The target is the lipoyl-binding domain of glycine cleavage system H protein from Mycobacterium tuberculosis.

Target sequence (residues unprefixed): TVRVGITDYAQSALGDVVFVQLPVIGTAVTAGETFGEVESTKSVSDLYAPISGKVSEVNSDLDGTPQLVNSDPYGAGWLLDIQ

Starting antibody Fv (heavy chain H:, light chain L:, each numbered sequentially): VH: QVQLVQSGAEVKKPGSSVKVSCKASGYDSEDLRISWVRQAPGQGLEYLGYIRFYNGQANYNDKFKGRVTITADKSTSTAYMELSSLRSEDTAVYYCARLYYHLSEGNDHVWGQGTMVTVSS VL: DVVMTQSPLSLPVTLGQPASISCRSSQSVKDFFGRYNLYWFQQRPGQSPRRLIYKASKLFSGVPDRFSGSGSGTDFTLKISRVEAEDVGVYYCMQGLFLIYTFGQGTKLEIK

Backbone model:
Amino acid sequence: TVRVGITDYAQSALGDVVFVQLPVIGTAVTAGETFGEVESTKSVSDLYAPISGKVSEVNSDLDGTPQLVNSDPYGAGWLLDIQ
Amino acid sequence: QVQLVQSGAEVKKPGSSVKVSCKASGYDSEDLRISWVRQAPGQGLEYLGYIRFYNGQANYNDKFKGRVTITADKSTSTAYMELSSLRSEDTAVYYCARLYYHLSEGNDHVWGQGTMVTVSS
Amino acid sequence: DVVMTQSPLSLPVTLGQPASISCRSSQSVKDFFGRYNLYWFQQRPGQSPRRLIYKASKLFSGVPDRFSGSGSGTDFTLKISRVEAEDVGVYYCMQGLFLIYTFGQGTKLEIK
């Protein structure tokens, strides 16, 4: 199981995150391909899978508190798990 | 299959307003982000702005800021674009479009059929 | 404000011959993940635009493999290896990185 997040450097380049679109649990993802998107006040960027597998967990806290990606990118700001 | 169906053609006088609707089907409306793009006769594509249904947040091309209003109704899965203070150069086909890929839904970029808005005196 | 510049604006091509369309962005459209947020659309006469290429070089599902995209930096190219009658239309590049996406002027492809 691999937990996917955005690095501190990446989140700072994106600006203030206002929405994260993530796939549902059970969705197959492919390494290097788009699995979702992140919207900031400045831009919309696709999110890319680091490995292939299936989504086993999704961070539901991002629905209400997407700024966790900025404030805690290595902790509470995680995106999803791939199994 | 995902579809975007737009309201019918409109003929408007200068100085008035037009409101075009775009109904999405085949989606969970909470995740929708709908873009609006126009195309004057014989001309290229011009981006107006978008709306995220989840939070009702709209963002606009500064060229149209103050004249364009984009809204959404989650309960009907419908986006609206209203352009005010119409001028003859606003004559165009107005498209709504989904310009992102949603992996869980297996869907890709989708364009509506377009709505012709004619502004003439 | 990213300006997308296409050339040529008019492209007459003999049936069965290759075609090449250039698109230049006024600034980088490369996201932090190293992907070029550059898209190509096809608009056949009288129709809505339809998707062809995403991330500069990847074909959308259902697009014939005679279409290909390439590019780096700010310079991007759409190629059709053998033009068919159904390829007549206008081709647009678009940057999809920065809020308020922008399009190139379009390239009208015609069979001569």
């Amino acid at each position: 199981t691999v937990r996917v997040g955005i690095t501190d450097y990446a989140q700072s380049a994106l600006g203030d995150v206002v929405f994260v679109q993530l796939p549902v649990i059970g969705t197959a993802v492919t390494a290097g391909e788009t699995f979702g998107e992140v919207e900031s006040t400045k831009s919309v960027s696709d999110l890319y899978a680091p490995i292939s597998g299936k989504v086993s967990e999704v961070n539901s806290d991002l629905d209400g508190t997407p700024q966790l990606v900025n404030s805690d990118p290595y902790g509470a700001g995680w995106l999803l798990d791939i199994q | 299959q995902v579809q975007l169906v737009q309201s019918g053609a409109e003929v408007k006088k200068p100085g008035s307003s037009v409101k075009v609707s775009c109904k999405a089907s085949g989606y969970d409306s909470e995740d929708l982000r709908i873009s609006w793009v126009r195309q004057a006769p014989g001309q290229g594509l011009e981006y107006l702005g978008y709306i995220r249904f989840y939070n009702g947040q709209a963002n606009y091309n500064d060229k149209f800021k103050g004249r364009v209003t984009i809204t959404a109704d989650k309960s009907t899965s419908t986006a609206y674009m209203e352009l005010s203070s119409l001028r003859s150069e606003d004559t165009a086909v107005y498209y709504c479009a989904r310009l992102y890929y949603h992996l869980s839904e297996g869907n890709d970029h989708v364009w509506g059929q377009g709505t012709m808005v004619t502004v003439s005196s | 404000d990213v300006v997308m510049t296409q050339s040529p604006l008019s492209l007459p091509v003999t049936l069965g011959q290759p075609a090449s369309i250039s698109c230049r962005s006024s600034q980088s459209v490369k996201d932090f993940f190293g992907r070029y947020n550059l898209y190509w659309f096809q608009q056949r006469p009288g129709q809505s635009p339809r998707r062809l290429i995403y991330k500069a070089s990847k074909l959308f599902s259902g697009v014939p493999d005679r279409f290909s995209g390439s590019g780096s930096g700010t310079d991007f190219t759409l190629k059709i290896s053998r033009v068919e009658a159904e390829d007549v239309g206008v081709y647009y590049c678009m940057q999809g990185l920065f809020l308020i996406y922008t399009f190139g002027q379009g390239t009208k492809l015609e069979i001569k």

All structures and binding outcomes here are computed predictions, not experimental measurements.

## Mutant 1

Q: H:Y101 grazes Q21, L:F32 rests against Y9 and A10, and L:F33 against Y48. What follows from Y to M at position H:101, F to I at L:32 and F to Y at L:33?

A: Predicted binding is sharply reduced, so the starting design remains the parent sequence. No reliable pose emerges to show why.

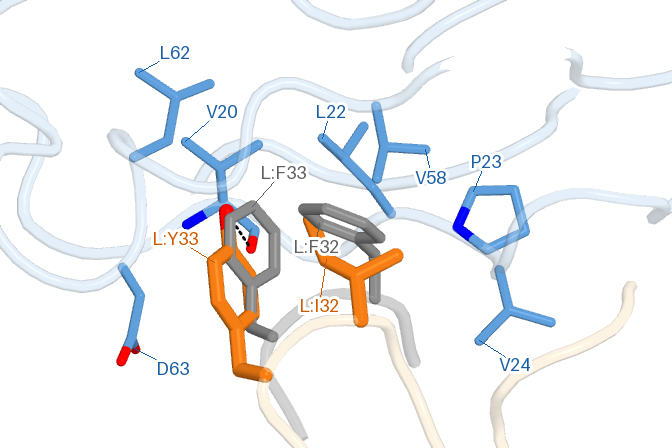
F to Y at L:33 and F to I at L:32 near V20, P23 and L62, with the old binder overlaid on the new pose (old side chains gray, new orange, target blue). In every panel, a dashed line is a polar contact in that particular model; the text counts only contacts that most of the models share.

## Mutant 2

Q: What if only Y to M at position H:101, near Q21, and F to I at L:32, against Y9 and A10, are made?

A: Predicted binding is essentially unchanged, and the parent sequence stays. L:I32 meets A10 and L14, while H:M101 brushes T34. Comparison with mutant 1 implicates the added hydroxyl at L:33, at least in this sequence background.

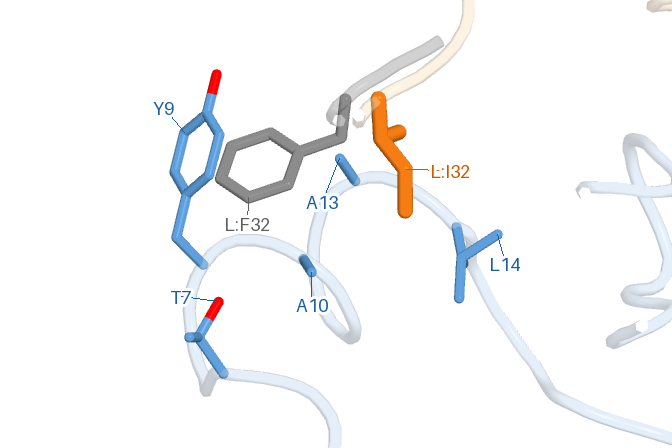
F to I at L:32, with Y9, A10 and L14.

## Mutant 3

Q: H:R52 lies against F19 and forms salt bridges with E37 and E39, while H:Q57 skims V18 and H:N59 skims E39. How do R to N at position H:52, Q to L at H:57 and N to H at H:59 fare?

A: The modelled interface deteriorates, and the antibody's placement becomes uncertain. Losing a positive charge beside two glutamates is a plausible cause, though it is not tested alone.

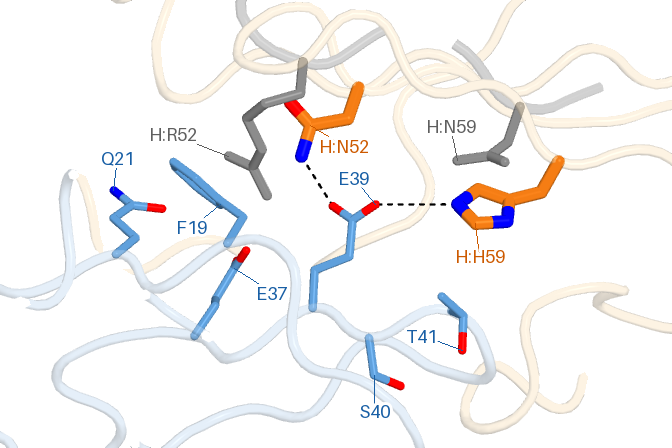
R to N at H:52 and N to H at H:59, with F19, E37 and E39.

## Mutant 4

Q: H:H102 contacts Q21; L:R35 contacts Y48 and hydrogen-bonds to the G32 backbone. What comes of H to I at position H:102 and R to L at L:35?

A: Predicted binding is probably reduced, and neither mutation is kept. Packing against Q21 and Y48 persists, and H:I102 makes backbone hydrogen bonds with F35 and G36. However, H:L103 leaves T27 and V29, and H:Y54 loses its bond to D63, which may outweigh the gains.

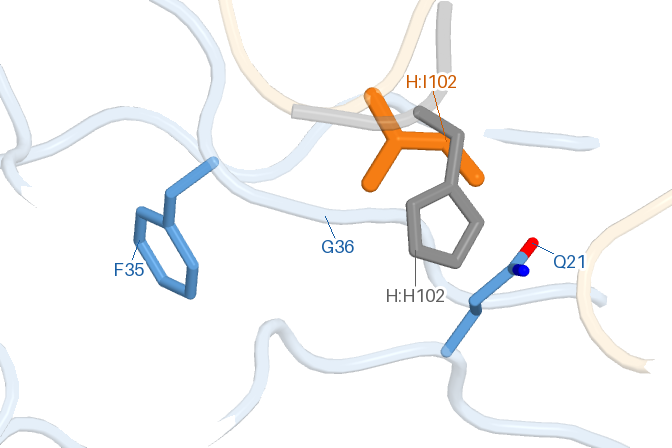
H to I at H:102, with Q21, F35 and G36.

## Mutant 5

Q: H:N55 hardly reaches V18, and H:Y100 leans on Q21 and E37. What do N to F at position H:55 and Y to Q at H:100 do?

A: The modelled interface improves, and this becomes the parent sequence. H:F55 covers V18 and F19, while H:Q100 hydrogen-bonds to Q21 and E37. Matching a ring to nonpolar neighbours and an amide to polar ones may both help, even though H:S104 lets go of P23, V24 and T27.

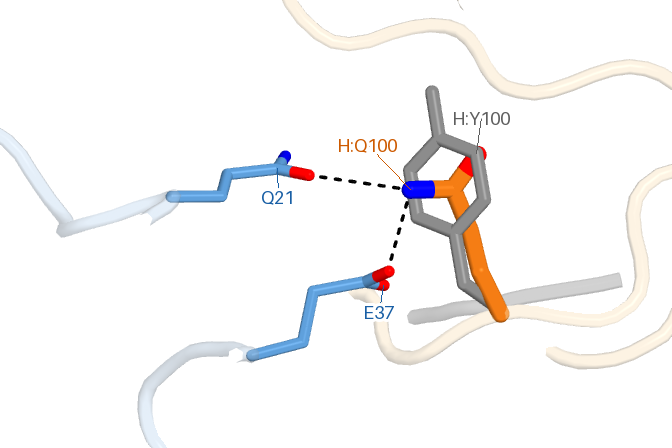
Y to Q at H:100, with Q21 and E37.

## Mutant 6

Q: H:D31 touches Q21, H:R52 engages F19, Q21, E37 and E39, and H:F55 covers V18 and F19. What happens with D to Q at position H:31, R to V at H:52 and F to Y at H:55?

A: Predicted binding is greatly reduced, with no dependable pose. Valine cannot replace the arginine's salt bridges, so suspicion again falls on H:52, although the other mutations may contribute.

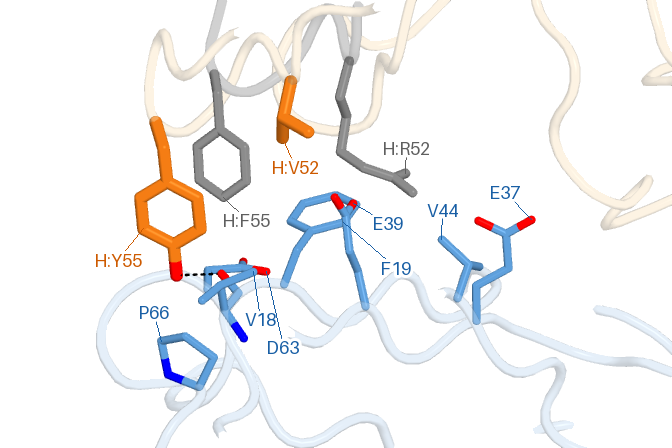
R to V at H:52 and F to Y at H:55, with V18, F19, E37 and E39.

## Mutant 7

Q: Hydrogen bonds link H:Y50 to E39, H:Q100 to Q21 and E37, and L:D31 to Y48. What is the effect of Y to R at position H:50, Q to N at H:100 and D to M at L:31?

A: The modelled interface deteriorates severely, leaving the binding geometry unresolved. Each mutation alters a hydrogen-bonding side chain, so lost polar pairing is a reasonable guess.

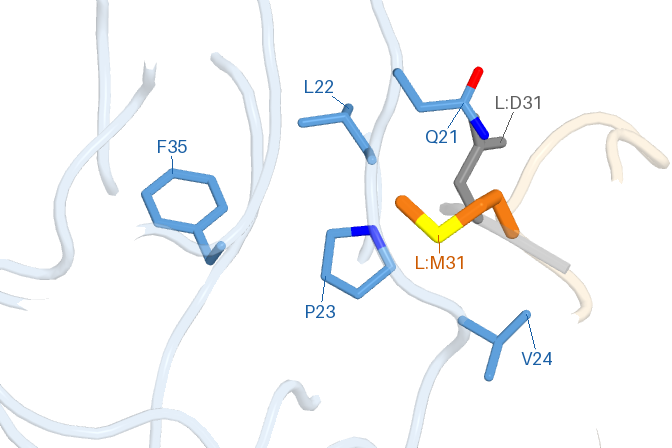
D to M at L:31 near Q21, P23 and F35, with the old binder overlaid on the new pose.

## Mutant 8

Q: H:Y101 contacts T34 and F35, bonding to the T34 backbone; H:H102 has no stable partner; H:L103 touches T27. How do Y to M at position H:101, H to L at H:102 and L to G at H:103 fare?

A: Predicted binding is improved, and all three enter the parent sequence. H:M101 lies against T34 and D46, its backbone bonding to T34. H:L102 settles on Q21 and G36, while H:G103 only grazes T34. Flexible glycine may help its nonpolar neighbours seat themselves, but the credit belongs to the set.

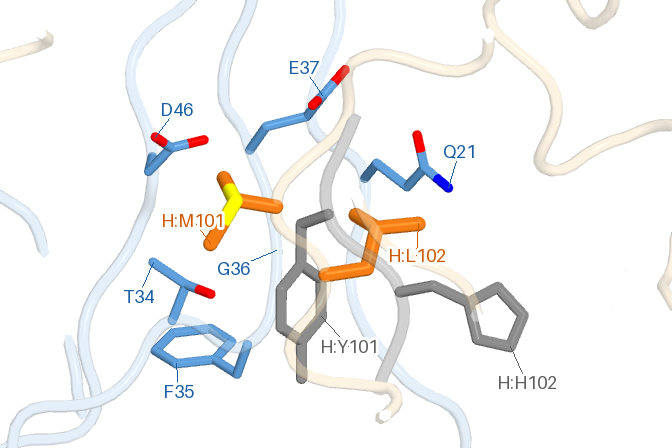
Y to M at H:101 and H to L at H:102, with Q21, T34, G36 and D46.

## Mutant 9

Q: H:Y54 rests on F19, L:F32 nestles among I6, Y9, A10, A13 and L14, and L:F98 skims K42 and S43. What follows from Y to V at position H:54, F to Q at L:32 and F to N at L:98?

A: Predicted binding is much reduced, and the antibody cannot be placed with confidence. Three aromatic rings go at once, and polar glutamine probably suits the largely hydrophobic patch around L14 poorly.

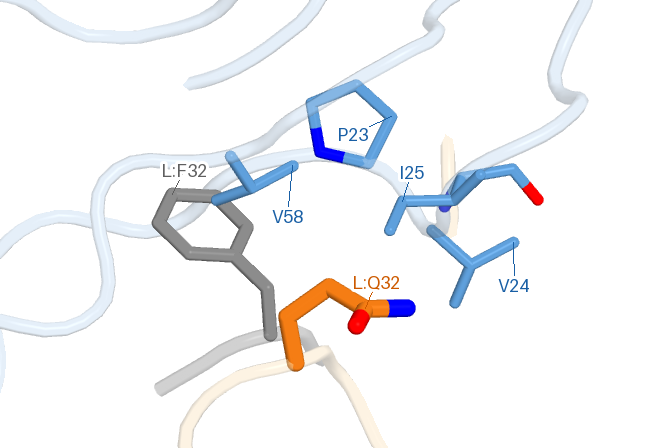
F to Q at L:32 near P23, V24 and I25, with the old binder overlaid on the new pose.

## Mutant 10

Q: The H:D31 backbone bonds to Q21, L:F32 covers the patch around L14, and L:R35 lies along Y48. What about D to N at position H:31, F to I at L:32 and R to L at L:35?

A: The modelled interface holds about level, so the parent sequence stands. H:N31 bonds to Q21, L:I32 meets A10, L14 and S45, and L:L35 stays on Y48. The replacements seem to do much the same jobs as the originals.

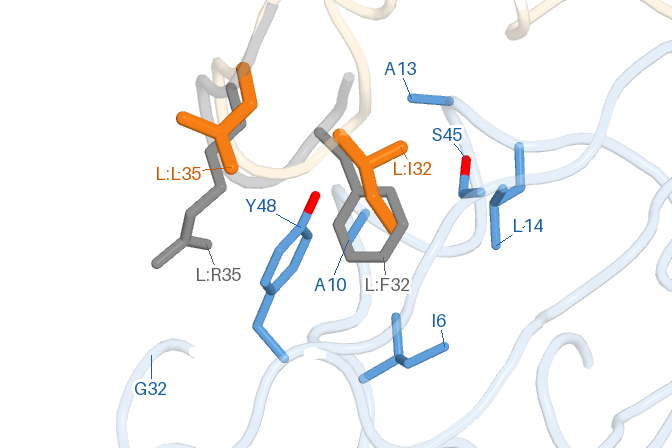
F to I at L:32 and R to L at L:35, with A10, L14 and Y48.

## Mutant 11

Q: H:R33 pairs with E37 and touches V44, H:Y50 hydrogen-bonds to E39, and H:M101 contacts T34 and D46. What results from R to N at position H:33, Y to R at H:50 and M to R at H:101?

A: The modelled interface deteriorates markedly, despite new salt bridges from H:R50 to E39 and H:R101 to E33. H:N33 has no lasting contact, and light-chain packing on Y9, A10 and Y48 is partly lost. New charge pairs apparently cannot offset these losses.

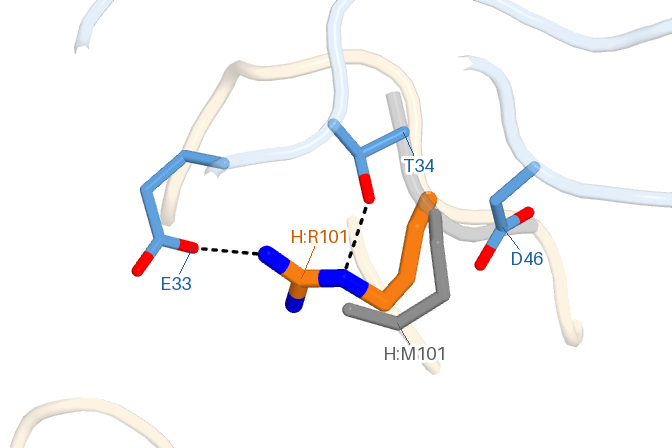
M to R at H:101, with E33, T34 and D46.

## Mutant 12

Q: H:D31 bonds to Q21 through its backbone, L:R35 touches Y48, and L:K58 brushes G32 and E33. How do D to Q at position H:31, R to V at L:35 and K to T at L:58 fare?

A: Predicted binding is strongly reduced. H:Q31 adds a bond to the L22 backbone, L:V35 still reaches Y48, and L:T58 has no regular partner. These contacts do not explain the drop, though elsewhere H:Q100 loses its bond to E37 and H:Y54 leaves F19.

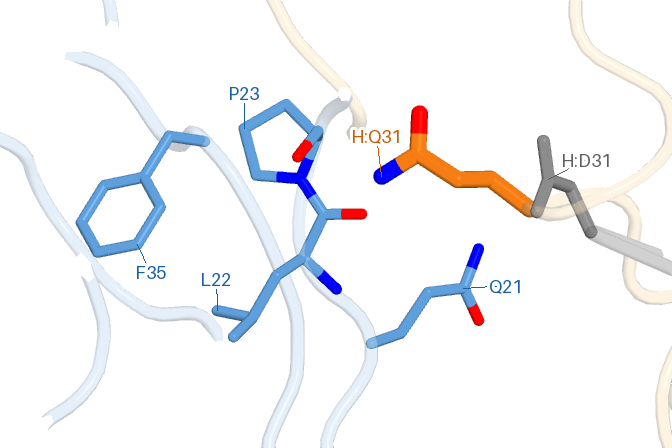
D to Q at H:31, with Q21 and L22.

## Mutant 13

Q: H:R33 forms a salt bridge with E37 and touches V44, while H:G103 grazes T34. What do R to L at position H:33 and G to N at H:103 do?

A: The modelled interface deteriorates steeply, and no trustworthy pose remains. As in mutant 11, removing the arginine's charge is a likely cause, though a side chain at H:103 may also hinder the loop.

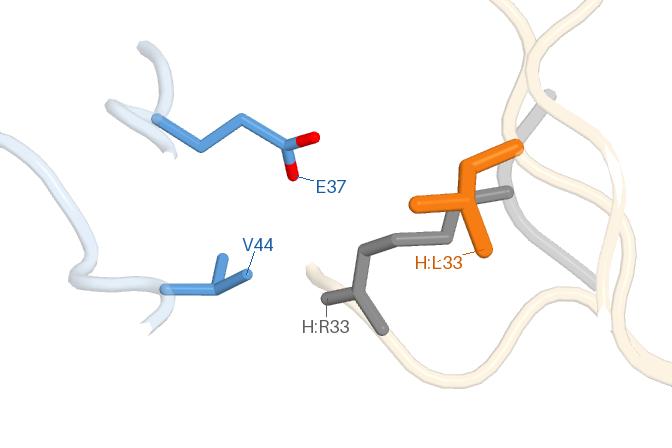
R to L at H:33, with E37 and V44.

## Mutant 14

Q: L:F32 occupies the patch around L14, L:R35 contacts Y48, and L:K58 skims G32 and E33. What comes of F to I at position L:32, R to L at L:35 and K to N at L:58?

A: Predicted binding is about the same, and the parent sequence is retained. L:I32 touches A10, A13 and L14, L:L35 keeps Y48, and L:N58 makes no persistent contact. Neither positive charge appears essential here.

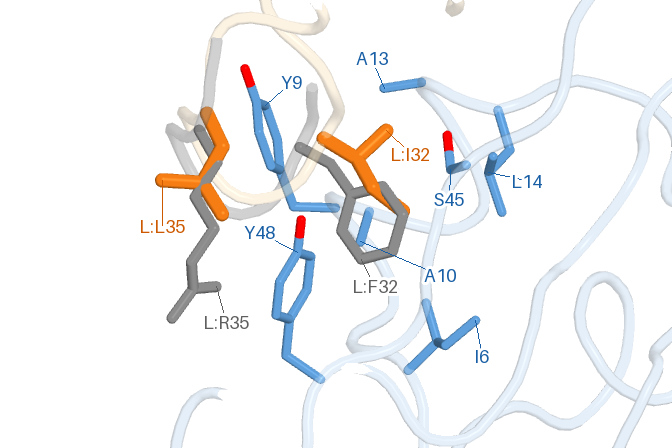
F to I at L:32 and R to L at L:35, with A10, A13, L14 and Y48.

## Mutant 15

Q: H:Y54 rests on F19, L:F32 on the patch around L14, and L:F33 on L47 and Y48. What happens with Y to K at position H:54, F to I at L:32 and F to Y at L:33?

A: The modelled interface improves, giving a new parent sequence. H:K54 keeps F19 and adds a salt bridge with D63; L:I32 meets A10 and L14, and L:Y33 meets Y48. Lysine's nonpolar stem and charged tip plausibly suit its two partners, though its effect is not isolated. Both light-chain mutations also appear in mutant 1, so background seems to matter.

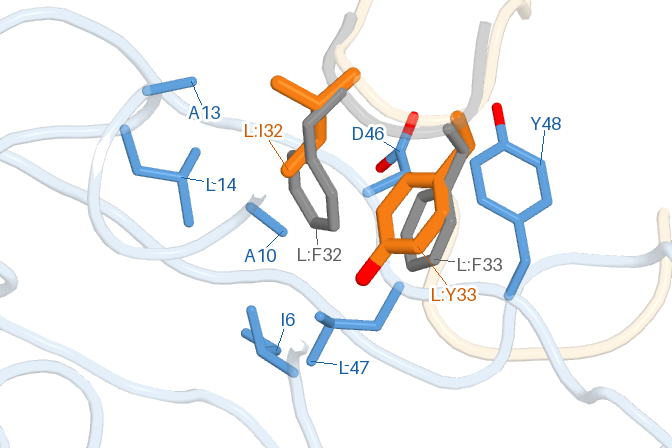
F to I at L:32 and F to Y at L:33, with A10, L14 and Y48.

## Mutant 16

Q: H:M101 holds T34 by packing and a backbone bond, H:E105 has no stable contact, and L:I32 touches A10 and L14. What follows from M to F at position H:101, E to F at H:105 and I to Y at L:32?

A: Predicted binding is reduced. H:F101 touches T34 and D46 without the backbone bond, H:F105 finds no partner, and L:Y32 extends to V38, S45 and the D46 backbone. Added bulk may shift the heavy-chain loop, since H:Q100 loses its bond to E37 and H:L102 its packing there.

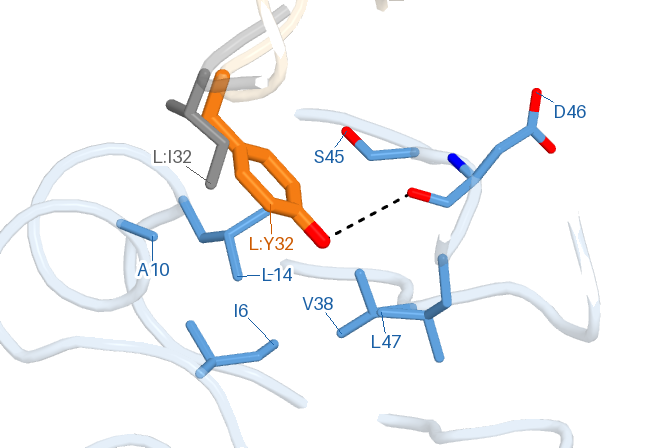
I to Y at L:32, with A10, L14, V38 and D46.

## Mutant 17

Q: H:Q100 hydrogen-bonds to E37, the H:G103 backbone to T34, and L:R35 to G32 while touching Y48. How do Q to I at position H:100, G to L at H:103 and R to M at L:35 fare?

A: The modelled interface deteriorates greatly. H:L103 lies against T34 and F35, and L:M35 keeps Y48, but H:I100 scarcely reaches E37 and H:M101 loses its bond to T34. Extra nonpolar contact probably cannot replace the missing hydrogen bonds.

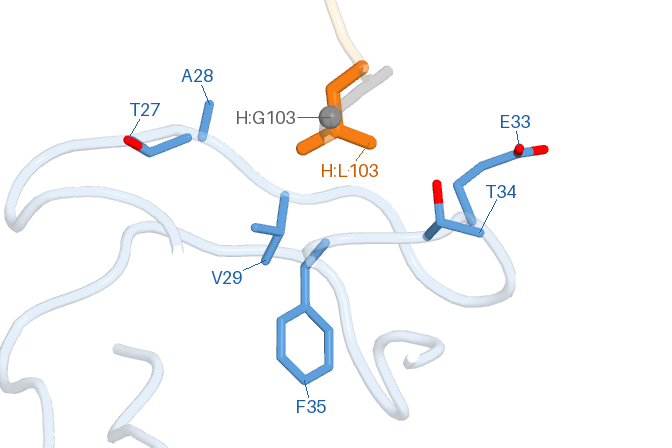
G to L at H:103, with T34 and F35.

## What the predictions favor

Mutant 15, which also carries the mutations of mutants 5 and 8, is the best design overall. Its interface is modelled with confidence, and predicted binding is greatly improved over the start.

Final sequence: VH: QVQLVQSGAEVKKPGSSVKVSCKASGYDSEDLRISWVRQAPGQGLEYLGYIRFKFGQANYNDKFKGRVTITADKSTSTAYMELSSLRSEDTAVYYCARLQMLGSEGNDHVWGQGTMVTVSS VL: DVVMTQSPLSLPVTLGQPASISCRSSQSVKDIYGRYNLYWFQQRPGQSPRRLIYKASKLFSGVPDRFSGSGSGTDFTLKISRVEAEDVGVYYCMQGLFLIYTFGQGTKLEIK

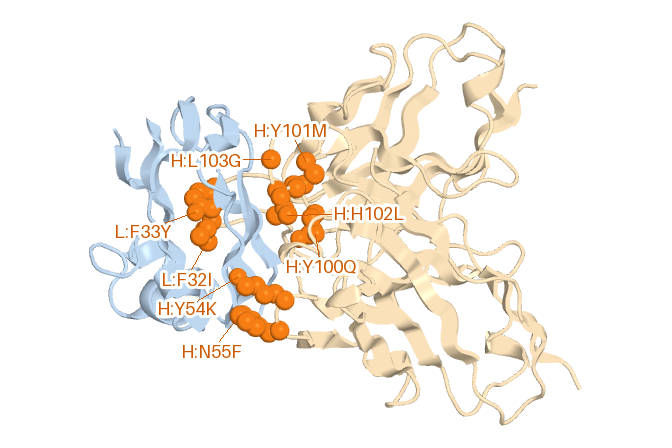
The whole final complex, with the target pale blue, the binder pale orange and side chains that differ from the start as orange spheres.

The predictions favor a polar core facing the target's E37 and E39: arginines at H:33 and H:52, supported by hydrogen bonds from H:Y50 and H:Q100. Beside it, they favor an aromatic H:F55 on F19 and a long, positive H:K54 reaching D63. Nonpolar H:M101 and H:L102, followed by H:G103, fit along T34 to E37.

On the light chain, the favored designs place hydrophobic F or I at L:32 against A10 and L14, and an aromatic ring at L:33 against Y48, where R or L at L:35 can also serve. The L:K55 salt bridge with D46 and the contacts of L:L97 and L:L99 along K42 to V44 appear in both the starting and final designs, but are untested.

Because the mutations come in groups, the cautions are inferences. The predictions argue against removing either core arginine, replacing H:Y50 or H:Q100, enlarging H:G103 or putting a polar side chain at L:32. New salt bridges or extra packing do not appear to repay the loss of a bond to E37.